Student: The target is a bacterial CheW-like domain-containing protein: MERMTQVAATATGPEAAVTDPQAMEHQAMERVAARRRDGQAGLPFCCLYHGGRRLAVGVAELRAILTPGPVTPLPDAPPHLLGVIHWRGEVLPLLDGDQLLGPGAGAERFLVFENGGVPVAVRLRGGAALTHVAEEEVVAPEGMQVSAHTRAVFLHQGERVEVLEVAELLDAYRV

The starting binder is: MKKFVSKAERYKYFLKFWLKFQELMSILELAKLLQFYEELMKMSDEEAEKKMENPPKFMREIMKKQ

Structure prediction before any mutation:
């Protein structure tokens, strides 16, 4: 996964960005990842260790994983809304994963999700790593004690990982 | 007479809407508001004035929740 840098304020972007280097790099990284994983077909997840819990998000829900950059606060915003960030010429809200999921520790990342046709970012802590899981190993949480907003569970290296339902998580929180 | 709509006026329009309606918005509605504000900053003065007087449907729906 390539690190993405938030674009600072109103810099005039190259309007002939058809060959945008970030898009080219993103595409190349996807090809490399797919080639490495073809020997074991499975569902791709972004796994992270936030607040002492092993969590995962489906890669299909992610548009980007960013290193932290400038955040512009909004006046009178609630604690879970850190402010706004710039990404690829767009302005999007940044939510605090510590408020949504409980306190975390370690390195920050901004995960940009696709939700309802618009991007929303969440600041999460802990590392982020890609993994593939065989579809039959991903099970519904029926009858299990799981955190809120968990849509599935799988085992990774002997530990239980809870897959977040991002759309439900974001719908549970209001400005 | 407001034929000229400065970028500061466009920012103040966004900020007034945010402050008045923030408790009535979902995160998705905020994301749409931010997209609209970005578009508003790129418009000509005449287009911006029209849009500020006749905002998009999602903004009008937020206003009705009051």
């Amino acid at each position: 996964m390539e690190r993405m840098t938030q674009v600072a304020a109103t810099a005039t972007g190259p309007e002939a960005a058809v060959t945008d280097p970030q898009a080219m790099e993103h595409q190349a990284m996807e090809r490399v990842a797919a080639r490495r994983r073809d020997g074991q077909a499975g569902l791709p997840f972004c796994c992270l260790y936030h607040g002492g819990r092993r969590l995962a998000v489906g890669v299909a829900e992610l548009r980007a994983i960013l290193t932290p950059g400038p955040v512009t606060p909004l006046p009178d915003a609630p604690p879970h809304l850190l402010g706004v960030i710039h990404w690829r010429g767009e302005v999007l809200p940044l939510l605090d994963g510590d408020q949504l999921l409980g306190p975390g520790a370690g390195a920050e990342r901004f995960l940009v999700f696709e939700n309802g046709g618009v991007p929303v970012a969440v600041r999460l802590r802990g590392g982020a790593a890609l993994t593939h899981v065989a579809e039959e190993e991903v099970v519904a949480p029926e009858g299990m004690q799981v955190s809120a907003h968990t849509r599935a569970v799988f085992l990774h290296q002997g530990e239980r990982v809870e897959v977040l339902e991002v759309a439900e998580l974001l719908d549970a929180y209001r400005v | 007479m407001k034929k000229f709509v400065s970028k500061a006026e466009r920012y103040k329009y966004f900020l007034k809407f945010w402050l008045k309606f923030q408790e009535l918005m979902s995160i998705l509605e905020l994301a749409k508001l931010l997209q609209f504000y970005e578009e508003l900053m790129k418009m000509s003065d005449e287009e911006a004035e029209k849009k500020m007087e006749n905002p998009p449907k999602f903004m009008r729906e937020i206003m009705k929740k009051q």

Tutor: Every structure and binding outcome here is computed, with nothing measured.

Student: What does W18R do? The binder's Trp18 packs against target Leu74, Pro75, Ala77, Leu81 and Val175, and hydrogen-bonds to Pro75's backbone.

Tutor: It is expected to hurt badly, leaving no reliable pose. In this setting, arginine probably cannot make up for the ring's broad packing.

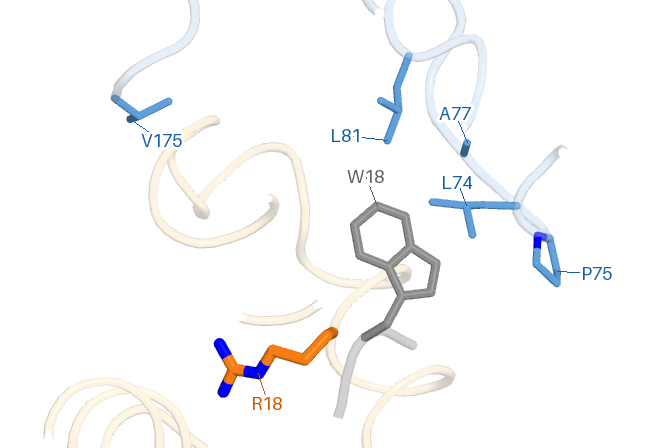
W18R near target Leu74, Pro75 and Leu81, with the old side chain gray, the new one orange and target residues blue. Throughout, dashed lines are the polar contacts of just the one model drawn; the text counts only contacts that most of the models share.

Student: What about L15I, M25Y and L30E? Leu15 touches target Pro75, Met25 shares a backbone hydrogen bond with Val175, and Leu30 contacts Leu74, Leu81, Pro93 and Val175.

Tutor: This variant is a far poorer predicted binder, with uncertain placement. Burying glutamate among nonpolar residues could be costly, though no substitution is isolated.

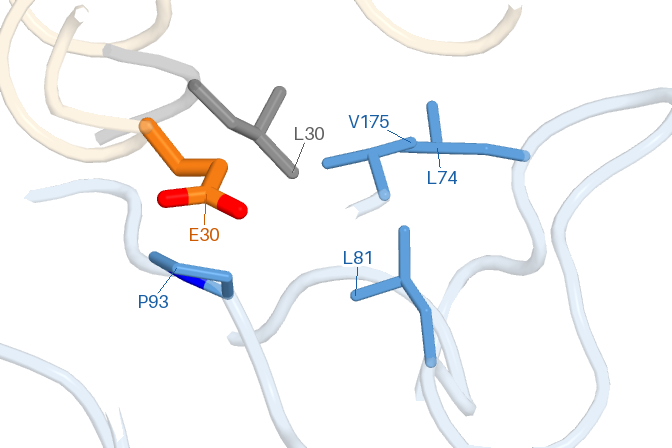
L30E overlaid on the earlier pose, beside target Leu74, Leu81, Pro93 and Val175.

Student: And Y37Q? Tyr37 has no consistent target contact.

Tutor: Predicted binding stays about level, probably because glutamine also makes no lasting contact.

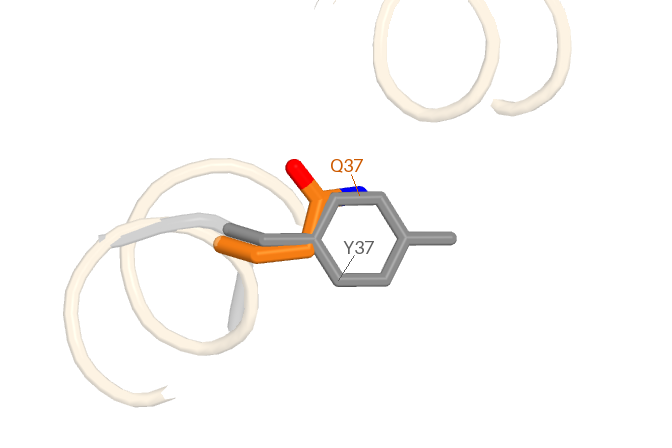
Y37Q, with no target residue near enough to draw.

Student: Does W18Q change things, replacing the ring beside target Leu74 and Pro75?

Tutor: It is predicted to impair binding severely, and no dependable pose emerges. Glutamine can hydrogen-bond but presumably covers too little of this patch.

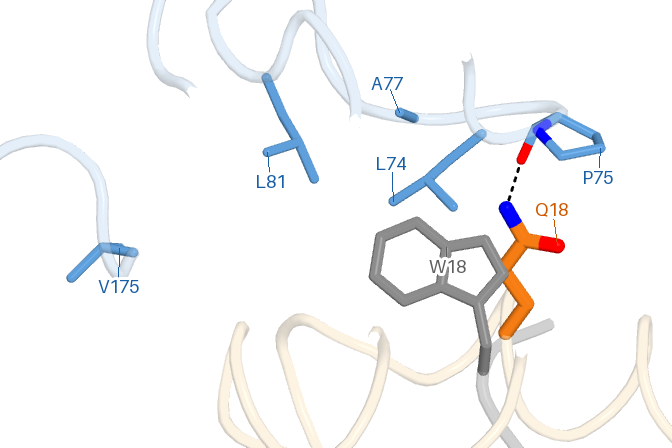
W18Q beside target Leu74, Pro75, Ala77, Leu81 and Val175.

Student: How about S26Q, I27N and L34Q? Ser26 grazes target Arg174 and Val175, Ile27 contacts Leu95, Val120 and Tyr173, and Leu34 contacts Val84 and Val91 through Pro93.

Tutor: Together they are expected to hurt greatly. The pose becomes uncertain, plausibly because two hydrophobic anchors turn polar at once.

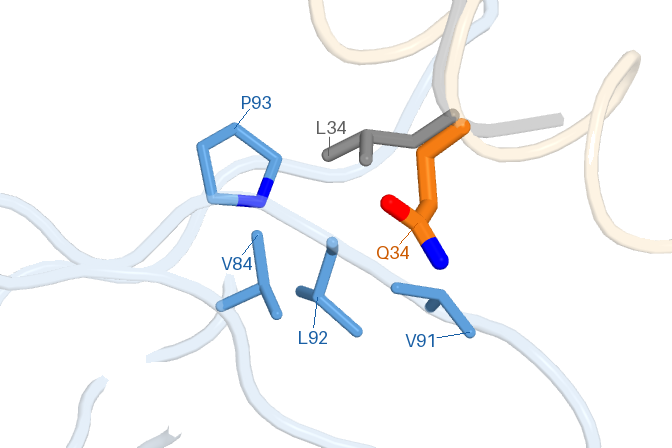
L34Q overlaid on the earlier pose, beside target Val84, Val91, Leu92 and Pro93.

Student: What of E23P, L30M and L34F? Glu23 brushes target Val175, while the two leucines flank Pro93.

Tutor: That gives a much poorer predicted binder, without a convincing pose. The leucines' replacements are hydrophobic, so shape may matter, or proline may distort the binder's loop.

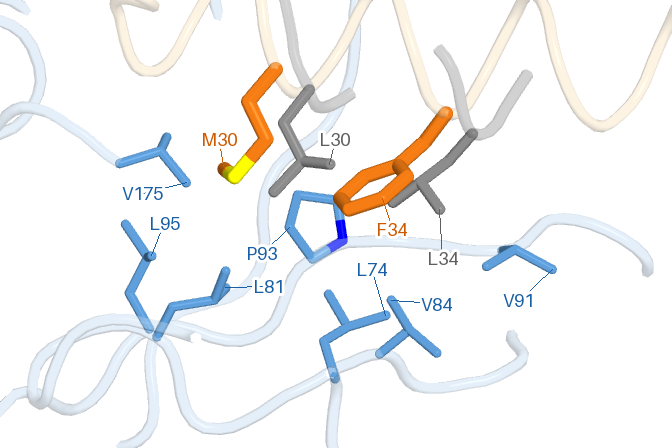
L34F and L30M near target Leu81, Val84, Val91 and Pro93.

Student: Take L15A, M25H and S26N. The old residues meet target Pro75, Val175's backbone and, lightly, Arg174.

Tutor: They are predicted to impair binding sharply, with no trustworthy pose. Lost packing on Pro75 or an altered binder loop could be responsible.

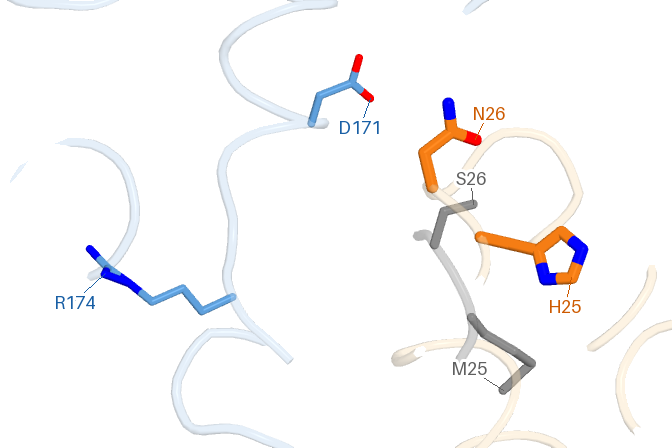
M25H and S26N near target Asp171 and Arg174.

Student: And L19I, S26F and L30M? Leu19 rests on target Pro75 and Asp76, Ser26 skims Arg174, and Leu30 sits against Leu81 and Pro93.

Tutor: These are expected to hurt heavily, leaving the placement unresolved. Both variants containing L30M fare badly, which suggests a preference for leucine without proving it.

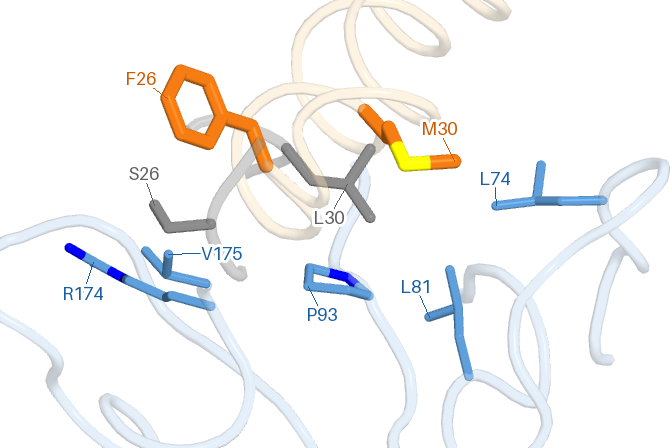
L30M and S26F near target Leu74, Leu81, Pro93, Arg174 and Val175.

Student: What about Q22R, E23D and L28A? Gln22 packs on target Asp76 and hydrogen-bonds to its backbone, Glu23 brushes Val175, and Leu28 contacts Asn115.

Tutor: This variant is a better predicted binder and becomes the reference. Arg22 keeps both Asp76 contacts, Asp23 still brushes Val175, and Ala28 only grazes Asn115 and Val118. Positive charge near Asp76 may help, but the contacts do not clearly explain the gain.

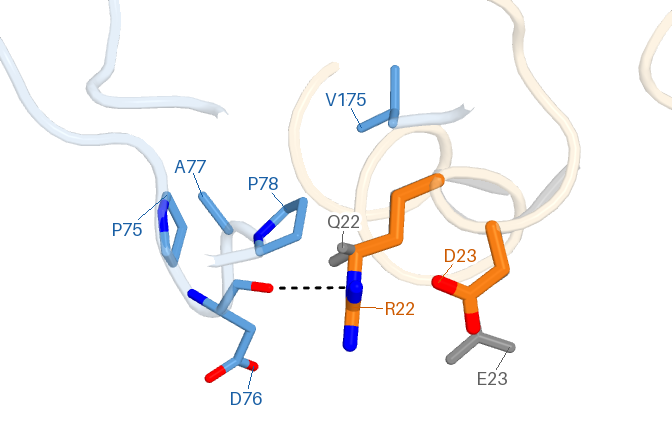
Q22R and E23D near target Asp76, Pro78 and Val175.

Student: How do L24I, I27E and K65R fare? Leu24 grazes target Arg174, Ile27 contacts Leu95, Val120 and Val175, and Lys65 lies near the similarly charged Arg174.

Tutor: They are predicted to impair binding greatly, and no reliable pose remains. Glutamate probably suits Ile27's nonpolar pocket poorly, while Arg65 retains the positive charge.

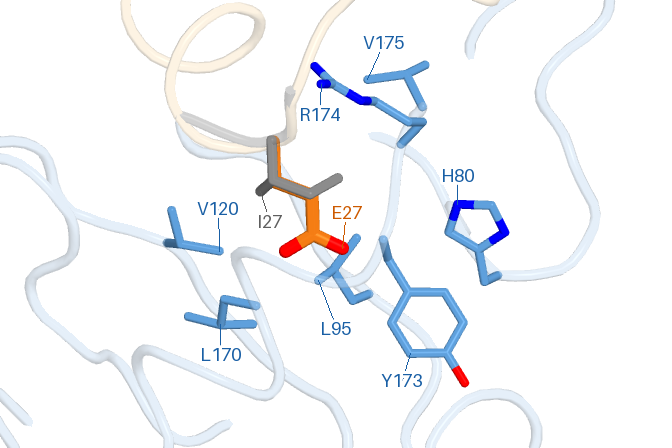
I27E overlaid on the earlier pose, near target Leu95, Val120 and Val175.

Student: What does W18R do in this reference? Trp18 still packs on the patch around target Leu74 and bonds to Pro75's backbone.

Tutor: Here it is predicted to improve binding, and the variant becomes the reference. Arg18 gives up that packing but hydrogen-bonds to the backbones of target Pro75 and Val175. The binder's Arg22 gains packing and a backbone bond with Val175, while its Met25 trades that bond for packing and its Ile27 loses Val175. The three inherited substitutions may permit this rearrangement, which would explain the reversal.

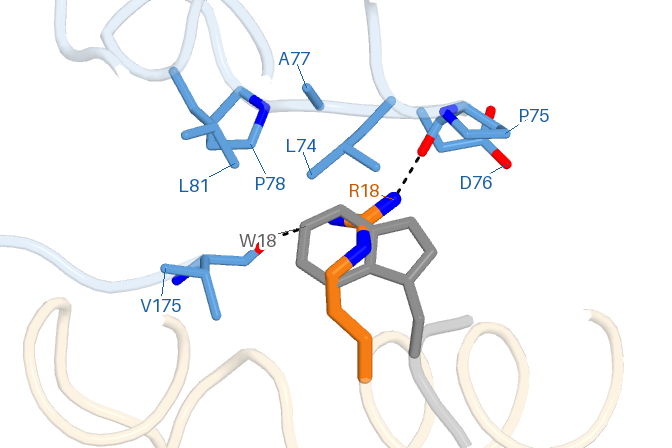
W18R near target Pro75, Asp76, Leu81 and Val175.

Student: And L15Y, where leucine rests on target Pro75?

Tutor: Predicted binding hardly changes, so the reference stays. Tyr15 keeps that packing and hydrogen-bonds to target Asp76, but the binder's Arg18 loses its Val175 bond. The changes may cancel.

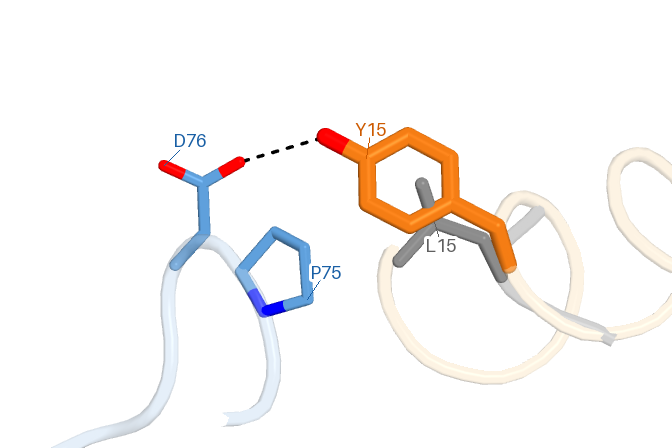
L15Y beside target Pro75 and Asp76.

Student: What about K16E? Lys16 makes no stable target contact.

Tutor: It is expected neither to help nor to hurt. Glu16 also stays clear of the target, so its charge probably matters little.

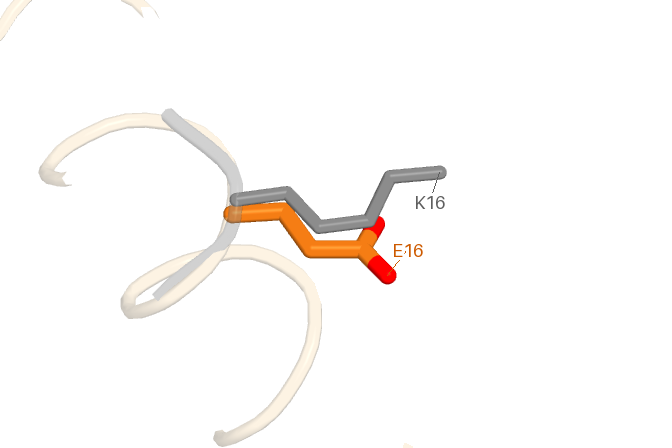
K16E, with no target residue within drawing range.

Student: Consider I27M, L34Y and Q35R. Ile27 contacts target Leu95, Val120 and Tyr173, Leu34 contacts Val84, Leu92 and Pro93, and Gln35 skims Glu90, Val118 and Pro119.

Tutor: The result is a far poorer predicted binder with an uncertain pose. Both variants with an aromatic at binder position 34 suffer, hinting at limited room, though each carries other substitutions.

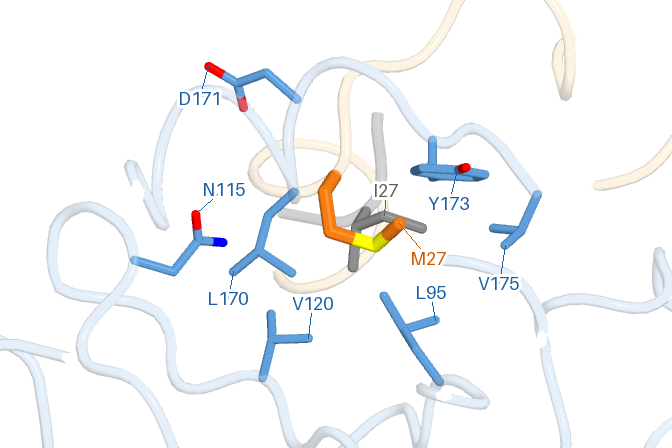
I27M near target Leu95, Val120, Leu170 and Tyr173.

Student: What does S26R do? Ser26 lightly touches target Asp171 and Tyr173 through Val175.

Tutor: Predicted binding is about the same, and the reference stands. Arg26 forms a salt bridge with target Asp171 but also approaches Arg174, so repulsion may offset attraction.

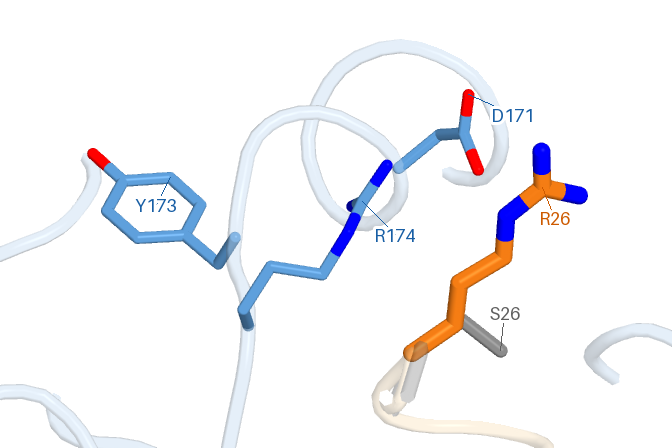
S26R beside target Asp171, Tyr173 and Arg174.

Student: How about L24M, M25A and I27V? Leu24 grazes target Arg174, Met25 packs on Val175, and Ile27 reaches Leu95, Val120 and Tyr173.

Tutor: They are expected to hurt substantially. Val27 loses target Tyr173, Ala25 swaps packing on Val175 for a backbone bond, and Met24 makes only light contact. The binder's Arg22 also loses its backbone bonds to Asp76 and Val175. Smaller side chains may let the loop shift.

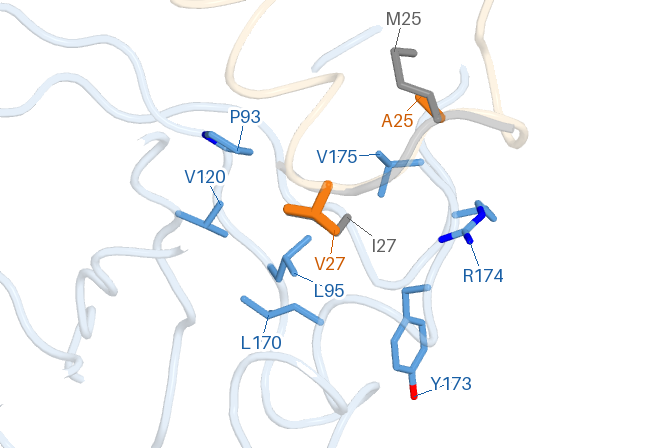
I27V and M25A near target Leu95, Val120, Tyr173 and Val175.

Student: And S26T, A31N and L40I? Ser26 skims target Asp171 and Arg174, Ala31 packs on Pro93 and Val118, and Leu40 has no lasting contact.

Tutor: This variant is a poorer predicted binder. Thr26 and Ile40 behave like their predecessors, while Asn31 keeps its packing and adds a hydrogen bond to target Pro119's backbone. However, the binder's Arg22 and Met25 stop packing on Val175. Neutral variants lose that packing too, so the cause is unclear, although asparagine may suit this nonpolar spot poorly.

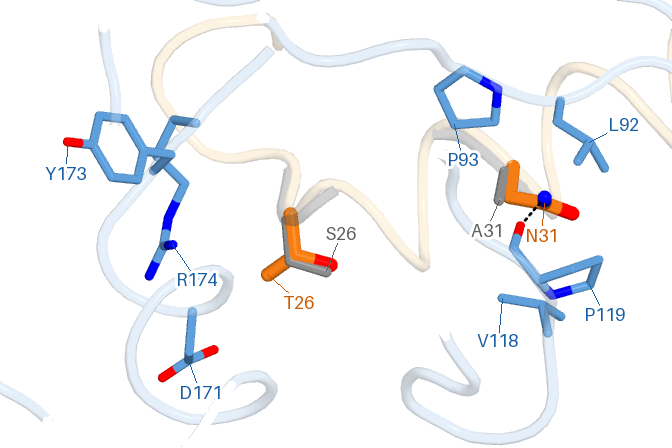
A31N and S26T near target Pro93, Val118, Pro119 and Asp171.

Student: Which design comes out best overall?

Tutor: The reference carrying W18R, Q22R, E23D and L28A is a far better predicted binder than the start, with a confidently modelled interface: MKKFVSKAERYKYFLKFRLKFRDLMSIAELAKLLQFYEELMKMSDEEAEKKMENPPKFMREIMKKQ

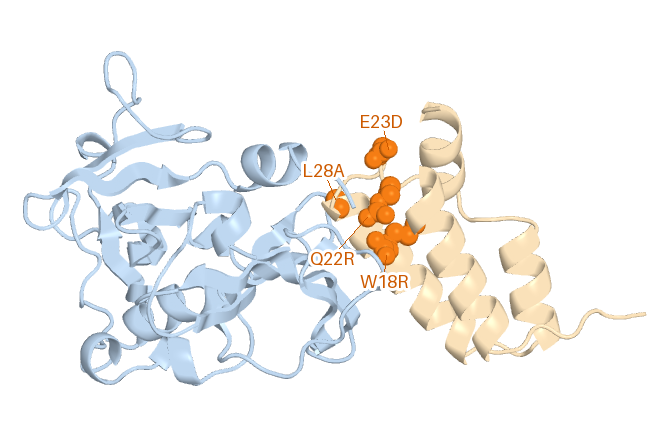
The final complex, with the target pale blue, the binder pale orange and side chains differing from the start as orange spheres.

Student: So what does this target want from a binder?

Tutor: The predictions favor a close hydrophobic fit along the binder's second helix: Ile27 against target Leu95, Val120 and Tyr173, Leu30 against Leu81 and Val175, small Ala31 against Pro93 and Val118, and Leu34 against Val84, Leu92 and Pro93. On its first helix, Phe14 and Leu15 cover target Leu74 and Pro75, and tyrosine is tolerated at 15.

They also favor binder Arg18 and Arg22 hydrogen-bonding to the target backbone at Pro75, Asp76 and Val175, with the binder's Met25 packing on Val175. Arg18 is favored only alongside Arg22, Asp23 and Ala28; in the starting design, tryptophan is much preferred.

The predictions argue against polar or reshaped side chains at binder positions 27, 30 and 34, although that evidence comes from combined substitutions. Positions 16 and 37 look permissive, and an extra salt bridge or hydrogen bond at the edge does not by itself bring better predicted binding.